# Binding a Lysine- and Proline-Rich Face of Ribosomal Protein uL1

How does a small helical protein hold a surface that mixes greasy patches with positive charge? This site on the target offers prolines, a methionine, a leucine and small residues such as glycine and alanine, with lysines scattered among them and a few acidic residues nearby. A binder must cover the nonpolar parts closely while placing charge where it attracts rather than repels.

The target is the large ribosomal subunit protein uL1 from Archaea, which binds ribosomal RNA. The binder is a 91-residue minibinder. Every structure and every binding result here is computed from modelled complexes; none is measured.

Target sequence: MPVDKKELEPFIKEALTKAKKRNFLESVDLAINFKGLDMKKPENRIEADLTLPKQVRRSPKICVIATGDLAVTAKEAGVNLVLGKADLEKFGVNKKEARKVANENDFFIAQADLMPLVGKFLGPSIAPKGKMPKPGTGIVTPGVNINQIIEKLNKIVRINMKKDPIIHVKIGDRDMKEEDLAENAAAVINFVEGKLERGKQNIRSVFIKTTMGEPVKIDIGGSKK

Starting binder sequence: SKEKEEVGDVIFELYKFMFDLYYKKLSEKEREKVAERIIKKLEALKENSKDEEVKEALREALEKYKKTKKFDYEEAERFLDALYLVFEKLD

Co-folded model of the target and the binder:
């Protein structure tokens, strides 16, 4: 049975209540620990972008790699940075600038035909951080509506489980409604459950916390010791 | 460095192959030829590496390709992961 957001709301409320006031808007994060998985087997690894039902971020720093009309519309949309072919090629000799770009941007959107250059010249700096553009969420055609892609990115989370059987995922921030956070948390849990051969039986534990707050453990129904 | 340039060129070729595959610019025969060329370069990188973590990552990806002969997006991602590890280890 899929996890229902109503089951999660009390735990989210507890996590928010335990969190002290801070000088910054804290993220709300979900951690999932797994059991019974051999991480050396590729089928047990998860690397995916998931679109959540509610927003998880408000003003992501976006770098768009594009030429022609898409570069113009990206600049008009007010993205953090727009790069063309020449900019990418300069990273071949200026690795420090490539690392700066990798650090200063949260998401990368690239025109599909520029991906070979992105991979060669920017990839060494952004791939280790998990920021490479992916089909469906970051690799786009020249005619795409960039504003729609930007709006979608406010709801996209990257789910990585490769070396260790654990996932850490942002589901929103402290100012979001508890029911919206619960809906996002349920979406993540149900997504990862559906990817795994044994579903819920591969889940050891689930925690919710704010960035600096104490974690709250969630008891997902059907779990047995 | 020359080794970093060679790895970067393979990364470029891999993304170009995936672009051409997605937009159906290659015949079946052309796909096999390009795939074999990329695989040869990956095998050479594995043999020439002195780092055991790099060798193991490339070995895993190459062994799966040899068993399935499948070169889809997921397989390309495994090769890319290995190539970025090689890139990192080359200073």

The starting binder is the first parent. A variant replaces the parent only if it is predicted to bind better.

## 1. F12->E + F87->I

What happens when F12, on binder helix 1, becomes acidic, and F87, on helix 4, becomes a smaller nonpolar residue?

Predicted affinity is essentially unchanged, and the parent stays. F12 lies against target P116, L117 and K120. E12 gives up L117 but keeps the other two and forms a salt bridge with K120. I87 still covers target P124, as F87 does. The likely reason for the tie is that both replacements keep much of the original contact.

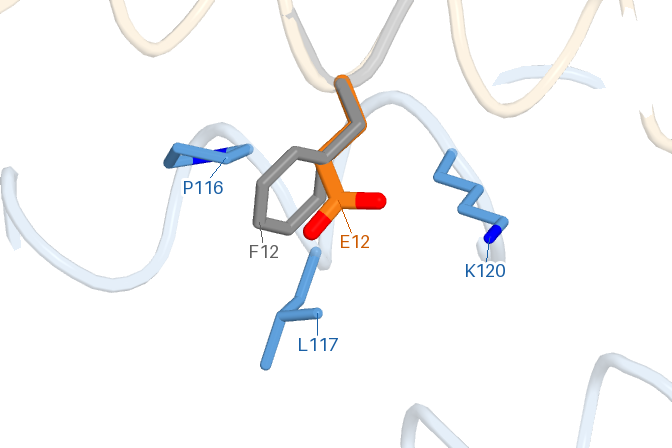
F12->E near target P116, L117 and K120, with the old side chain in gray, the new one in orange and the target's residues in blue. The close-ups each come from a single predicted structure, whose polar contacts are dashed; the description keeps to bonds found in a majority of the models.

## 2. G8->W + I11->W

Can two neighboring positions on helix 1 each take a large aromatic ring?

This variant is predicted to diminish binding greatly, so the parent stays. In the parent, G8 only grazes target K120, while I11 sits against target G119. With both tryptophans, the model finds no placement it can trust, so new contacts can't be read. Sheer bulk is a plausible cause, though the pair doesn't show which ring matters more.

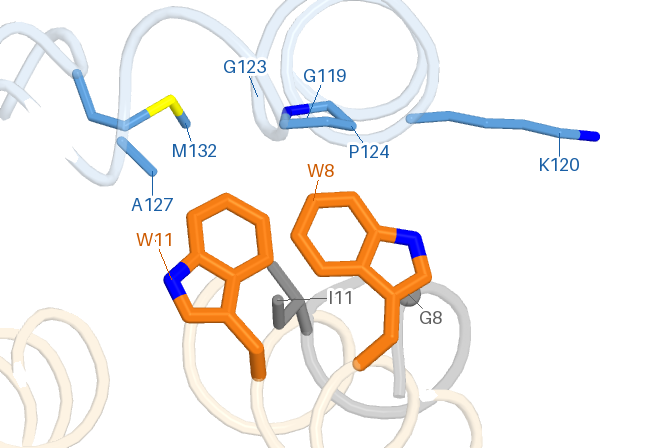
G8->W and I11->W, with target G119, K120, G123, P124, A127 and M132.

## 3. E5->S + G8->K + F12->T + F19->Y

What if four positions along helix 1 change together, removing one acid, adding one lysine, and making two aromatic positions more polar?

Predicted affinity is far lower, and the parent stays. E5 loses its salt bridge with target K120, and K8 now lies against that same lysine. T12 keeps only faint contact with P116 and K120, whereas Y19 holds target A112 and D113 just as F19 does. Less negative and more positive charge around K120 probably hurts, but the four swaps can't be separated.

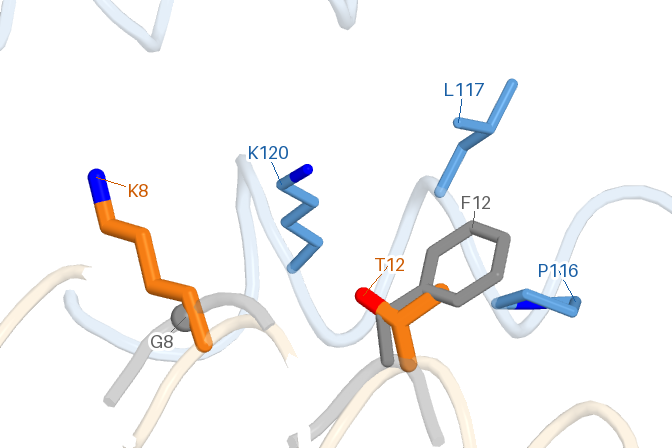
F12->T and G8->K near target P116, L117 and K120.

## 4. Y15->Q + E60->D

Can a polar, non-aromatic side chain stand in for Y15 on helix 1 while E60, on helix 3, is shortened?

The variant is predicted to diminish binding, and the parent is kept. Y15 covers target M115, P116, G119 and M132; Q15 loses M132. E60 has only a slight contact with target R45, and D60 has none. New contacts from binder K16 and Y22 to target prolines don't rescue the result. Losing the aromatic ring is a reasonable suspect, though D60 may contribute.

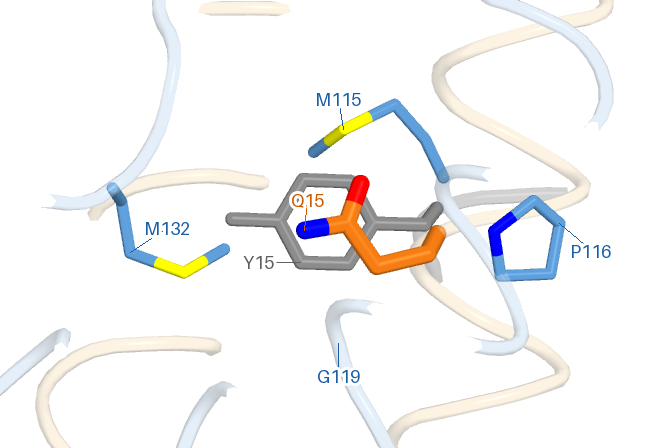
Y15->Q near target M115, P116, G119 and M132.

## 5. F12->A + F19->Y + R37->E + R59->K

How much does the interface notice if F12 is cut back to alanine, F19 gains a hydroxyl, and charged residues on helices 2 and 3 are exchanged?

Very little: predicted affinity is about the same, and the parent stays. A12 still meets target P116 but loses L117 and K120. Y19 keeps A112 and loses D113. Positions 37 and 59 have no steady target contact before or after. The full ring at position 12 is apparently not essential in this setting, although a companion swap could be masking a cost.

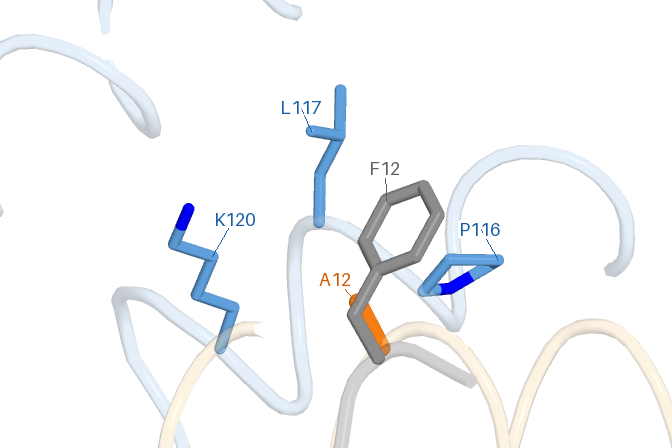
F12->A near target P116, L117 and K120.

## 6. E77->D + R78->K

On helix 4, what follows from shortening an acid and exchanging one basic residue for another?

Binding is predicted to stay about level, so the parent remains. E77 forms a salt bridge with target K134, which the shorter D77 scarcely reaches. R78 has a marginal contact with target P42, and K78 has none. Binder E88 meanwhile gains contact with target P128, which may help offset these losses.

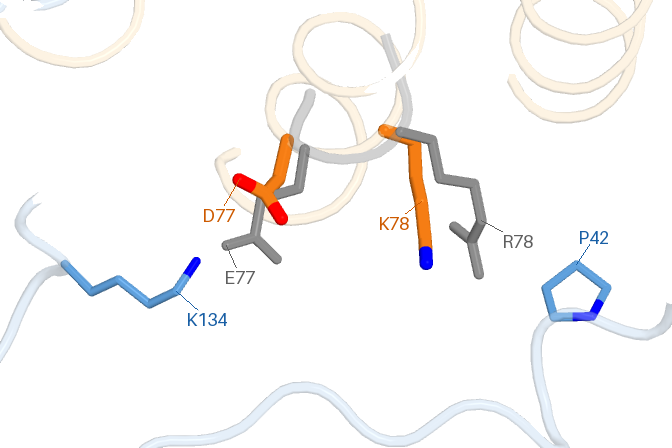
E77->D and R78->K near target P42 and K134.

## 7. I11->S + D81->K

What if I11 on helix 1 becomes small and polar while D81 on helix 4 switches from negative to positive?

Predicted affinity falls sharply, and the parent stays. I11 rests on target G119, and serine offers less nonpolar surface there. D81 lies near target E47, a like-charge pairing that lysine might be expected to relieve, so that contact doesn't explain the drop. The model gives no reliable placement for the variant, and the two swaps remain entangled.

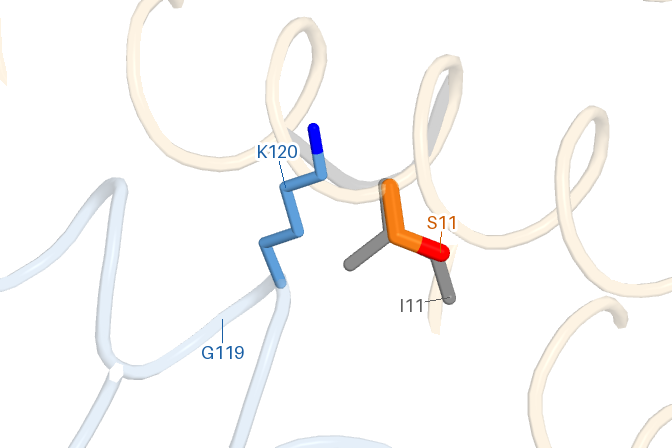
I11->S near target G119 and K120.

## 8. E3->M + F19->Y + E60->Y + R78->W

Can new aromatic residues on helices 3 and 4 help, alongside two swaps on helix 1?

This variant is predicted to boost binding. It becomes the new parent, carrying all four swaps forward. Y60 covers target K41 and P42 and hydrogen-bonds to E43, where E60 merely brushed R45. W78 covers P42 and E43, more than R78 managed. Y19 keeps the A112 and D113 contacts, and position 3 touches nothing steadily. The larger aromatic surface around P42 is the likeliest source of the gain, but no single swap is isolated.

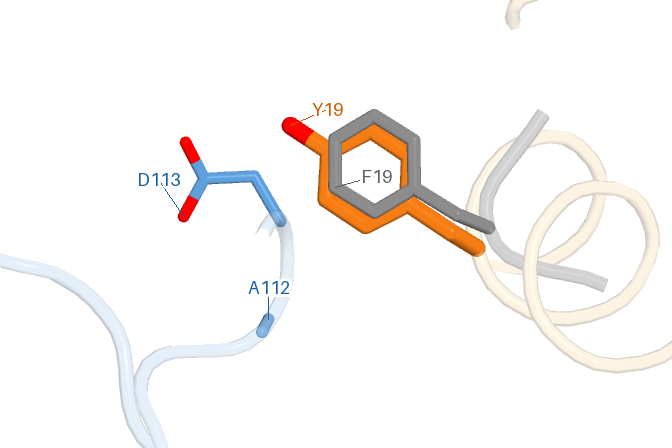
F19->Y near target A112 and D113.

## 9. Y15->R + E53->R

Does Y15 on helix 1 tolerate a long, positive side chain, with a second arginine replacing E53 on helix 3?

The variant is predicted to diminish binding severely, and the parent from the previous round stays. Y15 covers M115, P116, G119 and M132 on the target, while E53 has no steady contact. No trustworthy placement emerges with the arginines. Adding positive charge to a binder that faces many lysines is a probable problem, though the blame can't be divided.

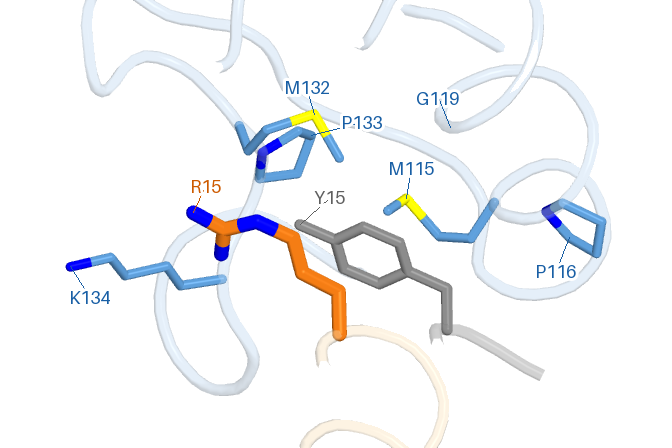
Y15->R near target M115, P116, G119, M132, P133 and K134.

## 10. E13->D + L14->I

Can two conservative swaps on helix 1, at positions without steady target contact, alter binding?

Predicted affinity is higher, so both swaps are carried forward in a new parent. Neither D13 nor I14 gains a steady contact. The one listed change is that binder E77 now lies close to target E47, a like-charge pairing that shouldn't help. The contacts therefore don't explain the improvement.

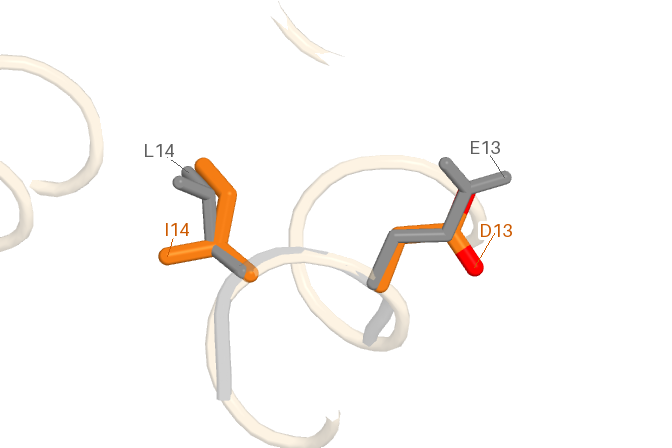
E13->D and L14->I, with no target residue close enough to be drawn.

## 11. F12->E + K16->Q

In this newer parent, what happens when F12 becomes acidic and K16, one turn along helix 1, loses its charge?

Predicted affinity hardly moves, and the parent stays. E12 again trades target L117 for a salt bridge with K120 while keeping P116. Q16 stays against P116, just as K16 does. Retained contact at both positions probably accounts for the similar result.

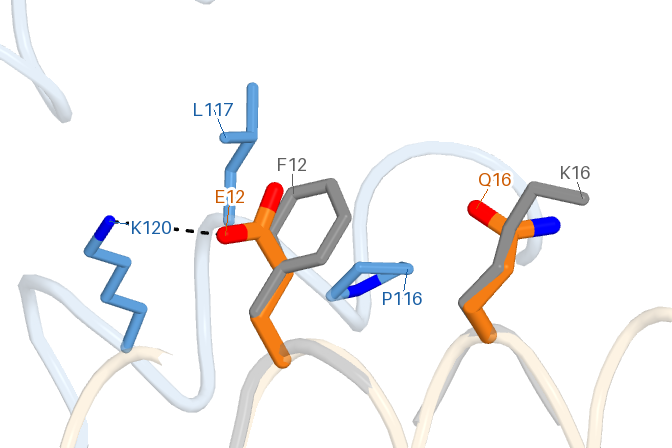
F12->E and K16->Q near target P116, L117 and K120.

## 12. F12->E + K67->E

And if the same F12 swap is paired with a charge reversal at K67 on helix 3?

The prediction is again roughly level with the parent, which is kept. E12 makes the same exchange, losing L117 and gaining the K120 salt bridge. Position 67 has no steady target contact either way. Elsewhere, binder Y23 picks up A112 while K16 lets go of P116. These modest trades are consistent with little net change.

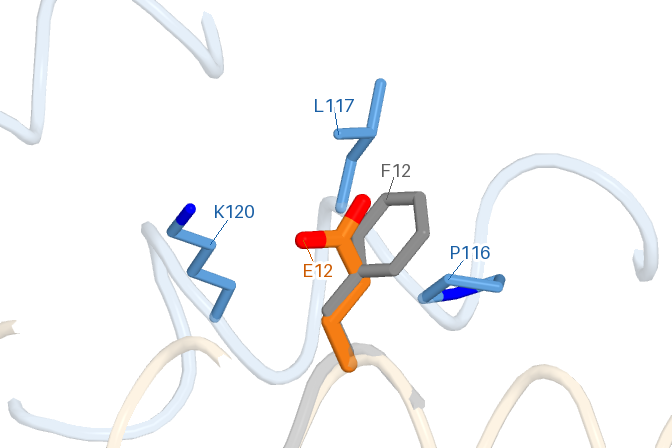
F12->E near target P116, L117 and K120.

## 13. K16->E + Y19->I + D81->K + Y84->A

What if helix 1 loses a lysine and a tyrosine while helix 4 has an acid reversed and a tyrosine trimmed to alanine?

Predicted affinity drops heavily, and the parent stays. In this parent, D81 forms salt bridges with target R45 and K162, despite sitting near E47. Y84 hydrogen-bonds to the backbone of G119 and covers G123, P124 and A127. The variant has no dependable placement. Lysine at 81 would face positive charge, and alanine at 84 can't replace the tyrosine's ring or hydroxyl, so either could contribute.

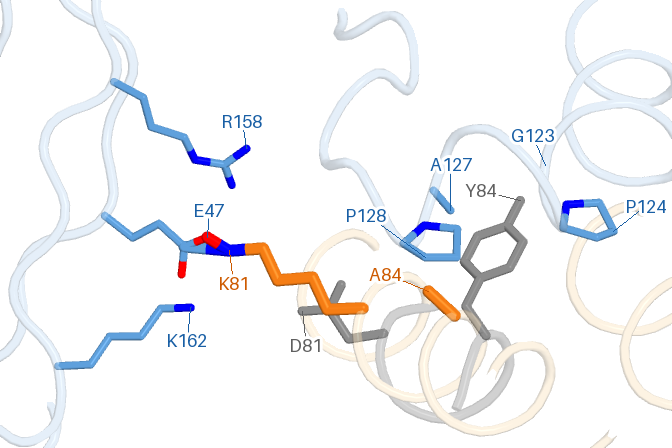
Y84->A and D81->K, with target E47, G123, P124, A127, P128, R158 and K162.

## 14. Y60->S + Y84->L

Does a nonpolar leucine suffice at position 84 when Y60, on helix 3, also shrinks to serine?

The variant is predicted to weaken binding greatly, leaving the parent in place. Y60 covers target K41, P42 and E43 and hydrogen-bonds to E43; Y84 makes the G119 hydrogen bond and covers G123, P124 and A127. No believable placement survives the pair. Leucine is nonpolar but can't form a side-chain hydrogen bond, and serine offers little surface, so both losses are suspects.

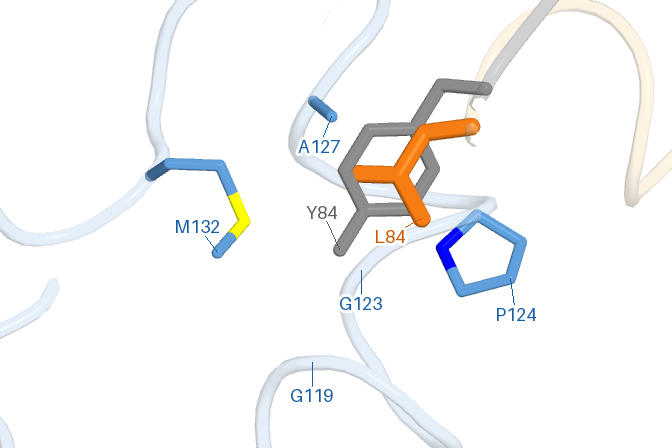
Y84->L near target G119, G123, P124, A127 and M132.

## 15. F12->W + Y23->F + F87->R + E88->D

What do a larger ring at 12, a less polar ring at 23, a positive charge at 87 and a shorter acid at 88 do together?

They are predicted to diminish binding strongly, and the parent is kept. W12 holds P116 and K120 but loses L117. F23 improves on Y23's slight contacts with A112 and T141. R87 still touches P124 but sits near target K95, D88 loses P128, and D81 loses its salt bridge with R45. Repulsion between R87 and K95 is one likely cost among several.

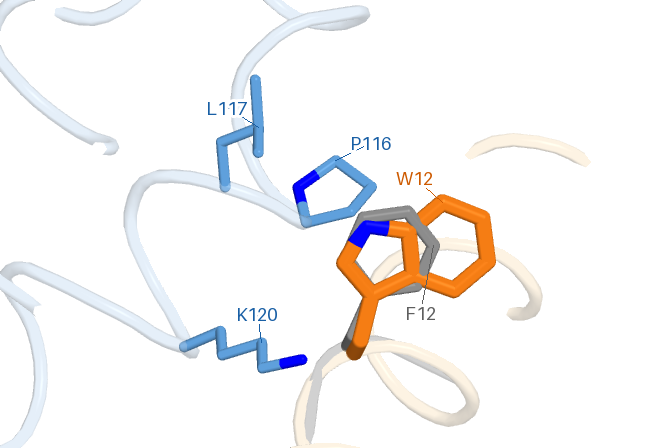
F12->W near target P116, L117 and K120.

## The resulting design

The best design is the parent from variant 10. It differs from the start by E3->M, E13->D, L14->I, F19->Y, E60->Y and R78->W, and is predicted to bind better than the start.

Final binder sequence: SKMKEEVGDVIFDIYKFMYDLYYKKLSEKEREKVAERIIKKLEALKENSKDEEVKEALRYALEKYKKTKKFDYEEAEWFLDALYLVFEKLD

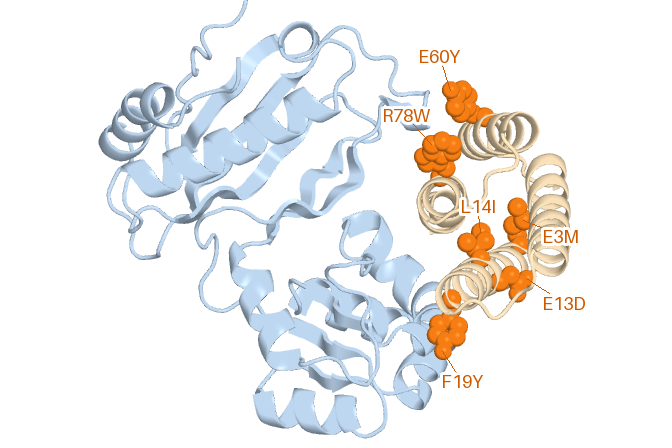
The whole final complex, with the target in pale blue, the binder in pale orange, and the side chains that differ from the start as orange spheres.

## What this target wants from a binder

The predictions favor aromatic side chains at the core. Y15 covers M115, P116, G119 and M132, and both replacements tried there, glutamine and arginine, come with losses. Y84 covers G123, P124 and A127 and bonds to the G119 backbone; alanine and leucine both appear in failed variants. I11 suits the spot beside G119, where tryptophan and serine fare badly. Each of these swaps had company, so the evidence is suggestive rather than clean.

Around P42 and E43, Y60 and W78 arrive with a predicted gain, and variants with aspartate or serine at 60 do worse. Position 19 accepts phenylalanine or tyrosine.

Near the target's lysines and R45, acids fit best: D9 pairs with K120, E77 with K134, and D81 with R45 and K162. E77 can be shortened at little predicted cost, but both variants with lysine at 81 collapse. Position 12 is forgiving, since glutamate and alanine each appear in variants that hold level, while threonine and tryptophan appear only in larger losing sets. Position 87 seems to need a nonpolar side chain touching P124.

What to avoid, then, is added positive charge facing the lysines, oversized rings packed against G119, and loss of the tyrosines at 15 and 84. The gain that came with positions 13 and 14 is a reminder that contacts alone don't account for every prediction.